# Mutating a nanobody against a Dysgonomonas cupin protein

The starting design is a nanobody of 121 residues, modelled against a cupin domain-containing protein from an unclassified Dysgonomonas. Structures and binding effects are computed, so however plausible, they remain unmeasured predictions.

Target sequence: MFYKSTDNVTPHKHLNEQSGYVISGKYKLISGEKEYFLSEGDTYSIPANTEHSLQIIKAGEVVDVLSPIRQDYL

Starting design: QVQLQESGGGLVQAGGSLRLSCTYSGQTSRVAAFGWFRQAPGKERETVATIIVKVDRPQYADAVKGRFTISRDNAKDTVYLEMNSLKPEDTAVYYCASILASPVLNSKYNWGQGTQVTVSS

Modelled complex:
């Protein structure tokens, strides 16, 4: 299966803080007005109410956790 | 489908310790992480700690950093949360979860039933 740039996460925000770990691949995370380039082994954190987006540079996977957990995840 | 069963909750005085256990079974080959979460009455469920299966790397919420330890024992198919220096604000139902990896910031969770931890002052 191909990953395309159209699979990127478009800019959005939410009340939940969000953090995670890059299992594989390469990503560009935009959080607030900062850019972060993420690869295997990197952790990331997105503060509450902070606009963010994600660009897939190389297809991979992340483990991504929100706190508090969204009701629809329960 | 992953089945998760928590145990080890109870009543403890502030400053005390507890160890929670979460046994897992079923289709675990796709699980990328396990985590402990908690929910106090009238509050939303929040992250406490996670552990990445591939590298056994833990992550912690700021509120528990230095006091709680998440670990795994693969021989027993169990995830632990060792809780030390407990405070009344740690009182909650604690849930274990398995977490699937996601190609985009949207990991999926499977939840256990929860175990009550009550910390008295």
């Amino acid at each position: 299966m191909f990953y395309k740039s159209t699979d990127n996460v478009t800019p959005h925000k939410h009340l939940n803080e969000q953090s995670g770990y890059v299992i594989s691949g390469k990503y560009k995370l935009i959080s607030g007005e900062k850019e972060y380039f993420l690869s295997e082994g990197d952790t990331y954190s997105i503060p509450a109410n902070t606009e963010h987006s994600l660009q897939i540079i190389k297809a991979g996977e992340v483990v991504d956790v929100l706190s508090p957990i969204r009701q629809d995840y329960l | 489908q992953v089945q998760l069963q928590e145990s080890g909750g109870g009543l403890v005085q502030a400053g005390g310790s507890l160890r929670l256990s979460c046994t897992y079974s079923g289709q675990t080959s796709r699980v990328a992480a396990f985590g402990w979460f908690r929910q106090a009455p009238g509050k939303e469920r929040e992250t406490v700690a996670t552990i990445i299966v591939k590298v056994d790397r833990p992550q912690y919420a700021d509120a528990v950093k230095g006091r709680f330890t998440i670990s795994r024992d693969n021989a027993k198919d169990t995830v632990y949360l060792e809780m030390n220096s407990l405070k009344p604000e740690d009182t909650a139902v604690y849930y274990c979860a398995s977490i699937l990896a996601s190609p985009v910031l949207n990991s999926k969770y499977n939840w256990g039933q929860g175990t009550q931890v009550t910390v008295s002052s």

Positions are numbered sequentially along each chain, without an antibody numbering scheme. The binder's CDR3 runs along the target strand around V62 to D64, hydrogen bonding to its backbone, while binder V104 and L105 reach hydrophobic side chains nearby. CDR2 rests on target Y21 and forms a salt bridge from binder K54 to target E40. Framework residues cover the target from V65 to L74. Each design is made from, and compared with, the baseline, meaning the best design so far.

## 1. Positions 52, 105 and 107

Mutating I to A at position 52, L to G at position 105 and S to P at position 107 is predicted to destabilize the complex. No reliable pose emerges. In the baseline, these residues respectively touch target Y21, lie against target Y44, L54 and D64, and hydrogen bond to the D64 backbone. Smaller side chains and a proline could undo all of this, though their effects cannot be separated.

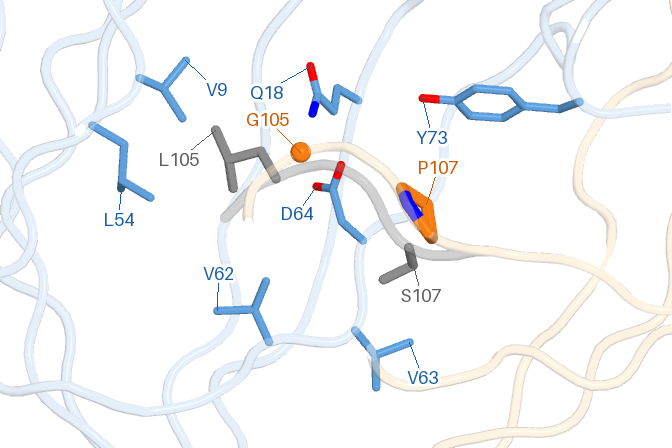
L to G at 105 and S to P at 107, overlaid on the baseline pose near target L54 and D64, with old side chains gray, new ones orange and target residues blue. The close-ups each come from a single predicted structure, whose polar contacts are dashed; the text counts only contacts that most of the models share.

## 2. Positions 57 and 105

With R to L at position 57 and L to F at position 105, the predicted effect is strongly positive, and this design becomes the baseline. In CDR2, L57 meets target Y21 as the arginine did. In CDR3, F105 keeps the leucine's partners and adds target V9, H12, Q18 and H52. The larger ring probably fills this pocket better, although L57 may share the credit.

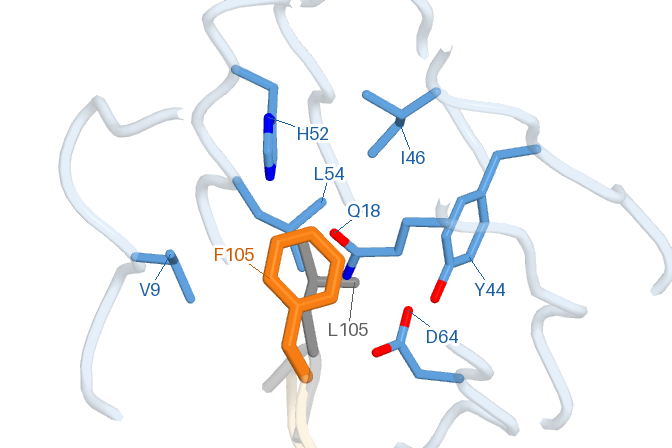
L to F at 105, among target V9, Q18, Y44, H52 and L54.

## 3. Positions 101 and 103

Changing A to D at position 101 and P to S at position 103 gives a far poorer predicted binder. A101 lies against target E61, so aspartate brings like charges together. S103 only grazes the target and lacks the proline's contact with target S5 and backbone hydrogen bond to target Y27. Repulsion and a looser CDR3 may both contribute.

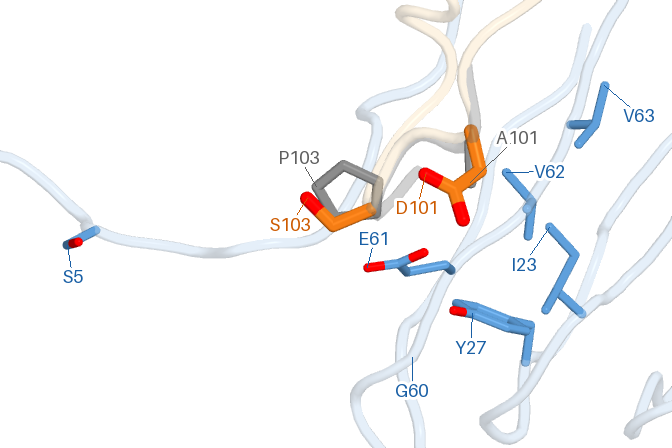
A to D at 101 and P to S at 103, near target S5, Y27 and E61.

## 4. Position 30

R to D at position 30 leaves predicted stability essentially unchanged, and the baseline stays. Neither side chain at this CDR1 position makes lasting contact with the target, which probably explains why reversing the charge matters so little.

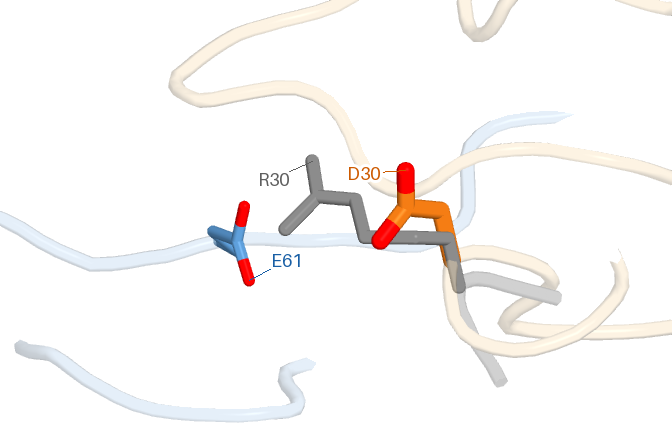
R to D at 30, with target E61.

## 5. Position 102

S to D at position 102 is predicted to stabilize the complex and is carried forward. Both residues form the same backbone-to-backbone hydrogen bond with target V62. Elsewhere, binder F105 loses touch with target H12 and H52, so the contacts do not explain the gain.

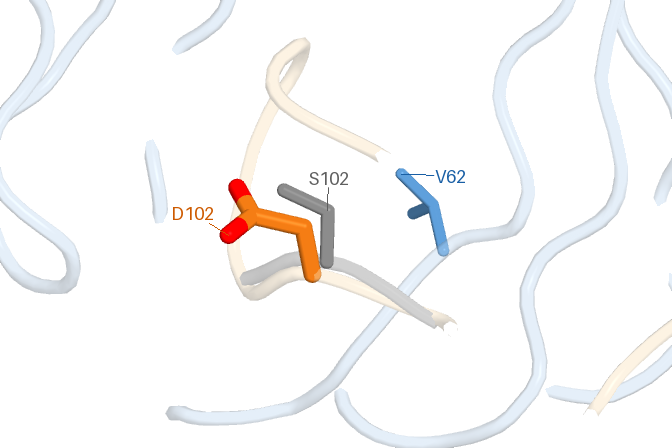
S to D at 102, beside target V62.

## 6. Positions 30, 52 and 57

The combination of R to H at position 30, I to L at position 52 and L to I at position 57 has a strongly negative predicted effect. The binder cannot be placed with confidence. Baseline R30 only brushes target E61, whereas I52 and L57 both rest on target Y21, with I52 also reaching V63. The CDR2 swaps preserve hydrophobicity but move a branch point, so shape may matter here.

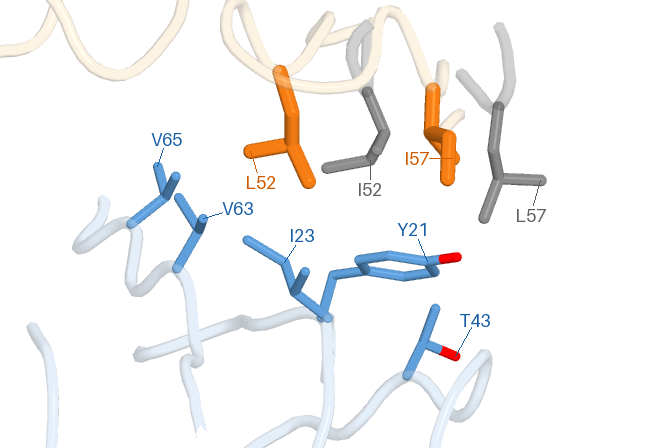
I to L at 52 and L to I at 57, near target Y21 and V63.

## 7. Position 109

Replacing Y with K at position 109 yields a poorer predicted binder. The CDR3 tyrosine lies against target I69 and Y73 and hydrogen bonds to the D64 backbone. Lysine merely skims target D64 and V65, and binder R45 loses its backbone hydrogen bond to target I69. A flexible, charged chain seems a weak substitute for the ring on this nonpolar surface.

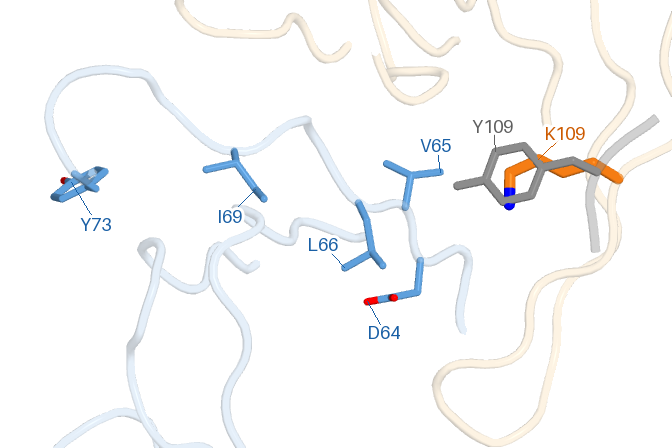
Y to K at 109, with target D64, I69 and Y73.

## 8. Positions 32, 100 and 104

Together, A to P at position 32, L to T at position 100 and V to I at position 104 are predicted to stabilize the complex, and all enter the baseline. In CDR1, P32 settles against target V63, which alanine hardly reached. T100 makes marginal contact where leucine made no steady one. I104 retains target V9, L54 and I56 but gives up Y3. Binder I99 also gains target V63 and V65, so tighter coverage of this strand may account for the benefit.

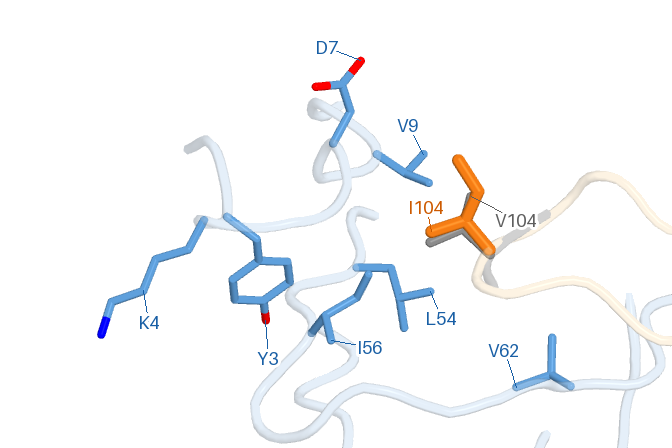
V to I at 104, among target Y3, V9, L54 and I56.

## 9. Positions 52 and 109

I to Y at position 52 with Y to W at position 109 is predicted to destabilize the complex severely, leaving no dependable pose. In the baseline, I52 sits against target Y21 and V63, while Y109, still against target I69 and Y73, now hydrogen bonds to the L66 backbone. Either larger replacement could crowd its site.

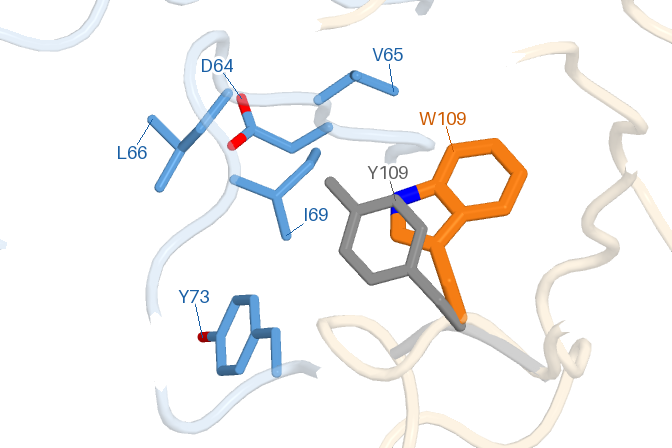
Y to W at 109, overlaid on the baseline pose near target L66, I69 and Y73.

## 10. Positions 59, 106 and 109

This design carries Q to N at position 59, N to W at position 106 and Y to L at position 109, and is a much poorer predicted binder. Its placement is uncertain. Baseline Q59 and N106 are peripheral, grazing target Y21 and Y73 respectively. Losing the ring and hydroxyl of Y109 is a plausible cause, but so is the bulk of W106.

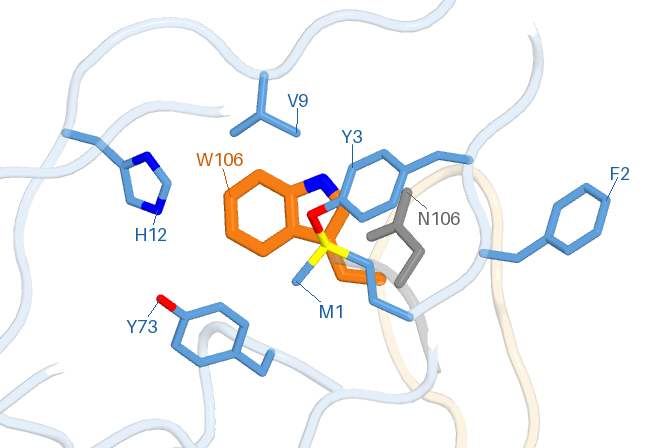
N to W at 106, near target Y3, H12 and Y73.

## 11. Positions 33, 55 and 104

For A to S at position 33, V to I at position 55 and I to L at position 104, the predicted effect is sharply negative. S33 and I55 keep their predecessors' contacts with target V63 and Y21. L104 holds target I56 but trades V9 and L54 for D7, and binder F105 loses target V9 and Q18. Leucine may seat the CDR3 tip differently, though the design does not isolate it.

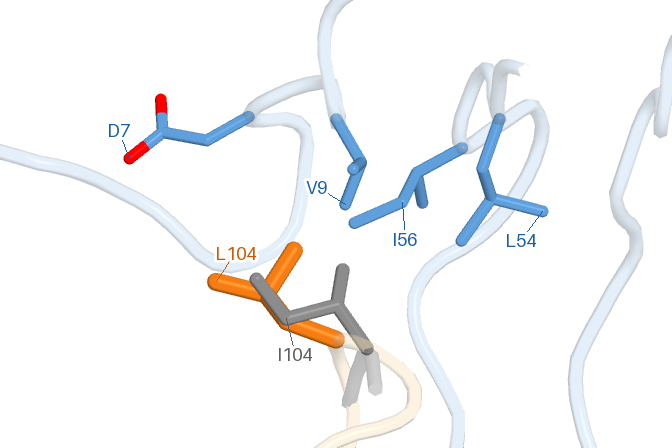
I to L at 104, with target D7, V9, L54 and I56.

## 12. Positions 57 and 105

L to F at position 57 and F to D at position 105 are predicted to destabilize the complex greatly. F57 keeps target Y21 and adds T43. D105 hydrogen bonds to target H12, H14 and D64 but abandons the ring's contacts with V9, Y44, I46 and L54. The new polar bonds probably cannot repay the loss of this hydrophobic packing.

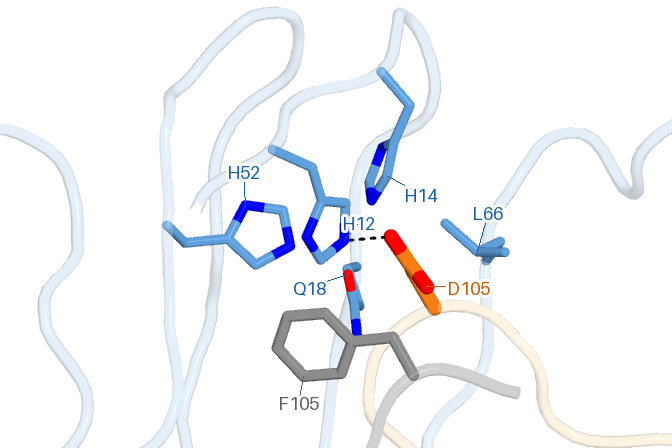
F to D at 105 near target H12, H14 and Q18, with the old binder overlaid on the new pose.

## 13. Position 102

Reverting D to S at position 102 has a negative predicted effect, in agreement with design 5. The backbone hydrogen bond to target V62 persists, but binder I104 loses target L54 and binder F105 loses target V9. Aspartate may help indirectly by shaping the loop.

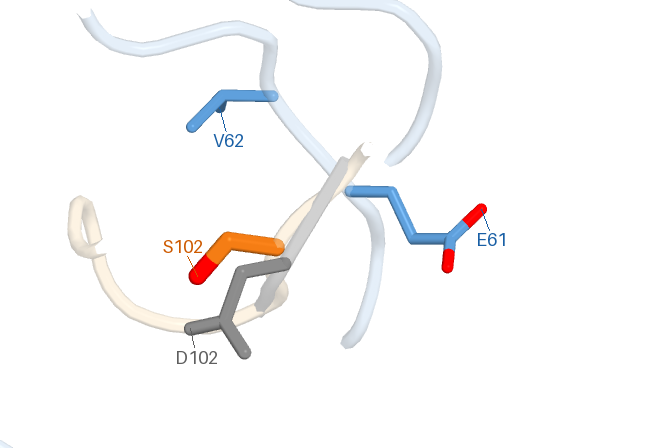
D to S at 102, beside target E61 and V62.

## 14. Position 99

Shortening I to V at position 99 makes a poorer predicted binder. Isoleucine spans target V63 and V65, whereas valine reaches only V63. Further along CDR3, I104 slips away from target V9 and L54, suggesting that the extra carbon also helps to position the loop.

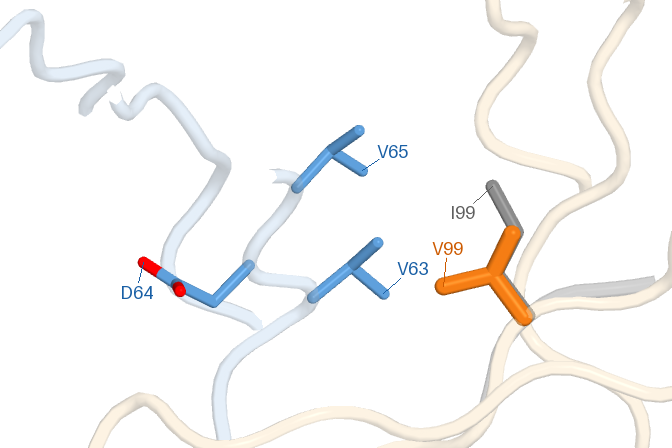
I to V at 99, facing target V63 and V65.

## 15. Positions 33 and 102

The predicted effect of A to W at position 33 and D to Y at position 102 is heavily negative, and no credible pose is found. Baseline A33 sits directly against target V63, and D102 pairs with the backbone of target V62. There may be too little room for large rings so close to this strand.

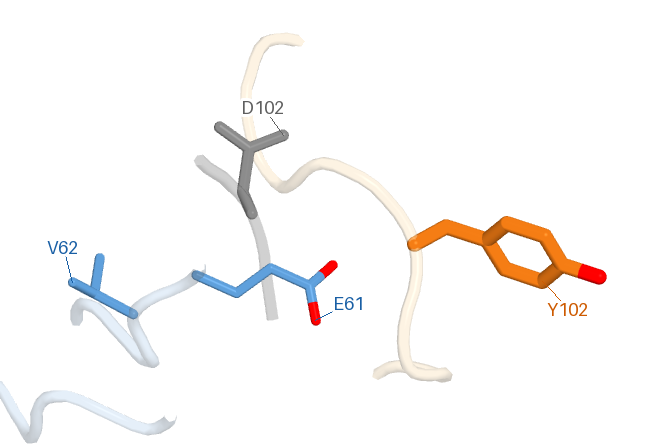
D to Y at 102, overlaid on the baseline pose beside target E61 and V62.

## 16. Positions 102, 104 and 105

Restoring the starting residues with D to S at position 102, I to V at position 104 and F to L at position 105 is predicted to destabilize the complex. S102 keeps the bond to target V62, but V104 retains only target I56, and L105 only target Y44, L54 and D64. The pocket appears underfilled, although the serine is already unfavorable alone.

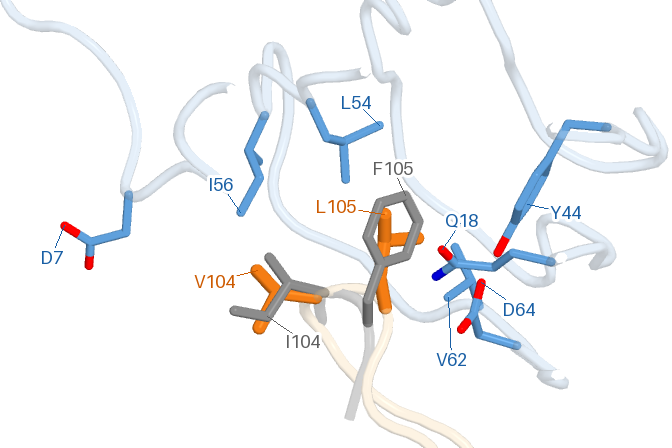
I to V at 104 and F to L at 105, among target Y44, L54, I56 and D64.

## 17. Positions 103 and 109

P to F at position 103 and Y to R at position 109 produce a far poorer predicted binder, with no well-defined pose. The baseline backbone at P103 hydrogen bonds to target Y27, and Y109 covers target I69 and Y73. Removing the proline may loosen the loop, while arginine may share the drawback of lysine in design 7.

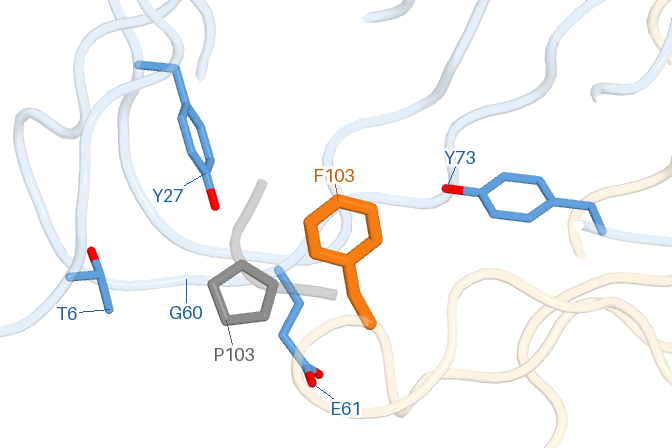
P to F at 103, overlaid on the baseline pose near target Y27 and E61.

## What the target favors

Design 8 is the best overall, a far better predicted binder than the start, with a confidently modelled interface. It differs from the start by P32, L57, T100, D102, I104 and F105.

Final sequence: QVQLQESGGGLVQAGGSLRLSCTYSGQTSRVPAFGWFRQAPGKERETVATIIVKVDLPQYADAVKGRFTISRDNAKDTVYLEMNSLKPEDTAVYYCASITADPIFNSKYNWGQGTQVTVSS

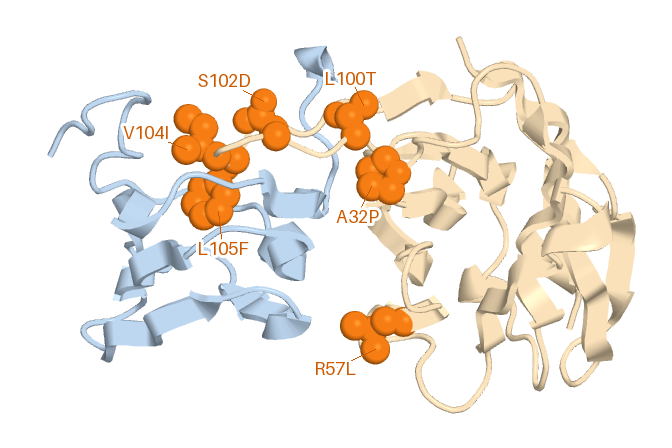
The final complex, with the target pale blue, the binder pale orange and side chains that differ from the start as orange spheres.

The predictions favor a CDR3 that hydrogen bonds along the target strand and fills the adjoining pocket. That means an aromatic F105 against target Y44, I46 and L54, with I104 beside it on target V9 and I56. Single mutations support I99 for spanning target V63 and V65, Y109 on target I69 and Y73, and aspartate over serine at binder position 102. The best design also keeps compact P32 and A33 on target V63, and aliphatic I52, V55 and L57 around target Y21. Its framework contacts and the salt bridge from binder K54 to target E40 are retained but untested.

The predictions disfavor lysine at binder position 109 and a shorter side chain at 99. Combined mutations argue more tentatively against a small or charged residue at 105, an acid facing target E61, replacing binder P103 or I52, and large rings at 33 or 102. Even swaps between leucine and isoleucine deserve caution at this interface.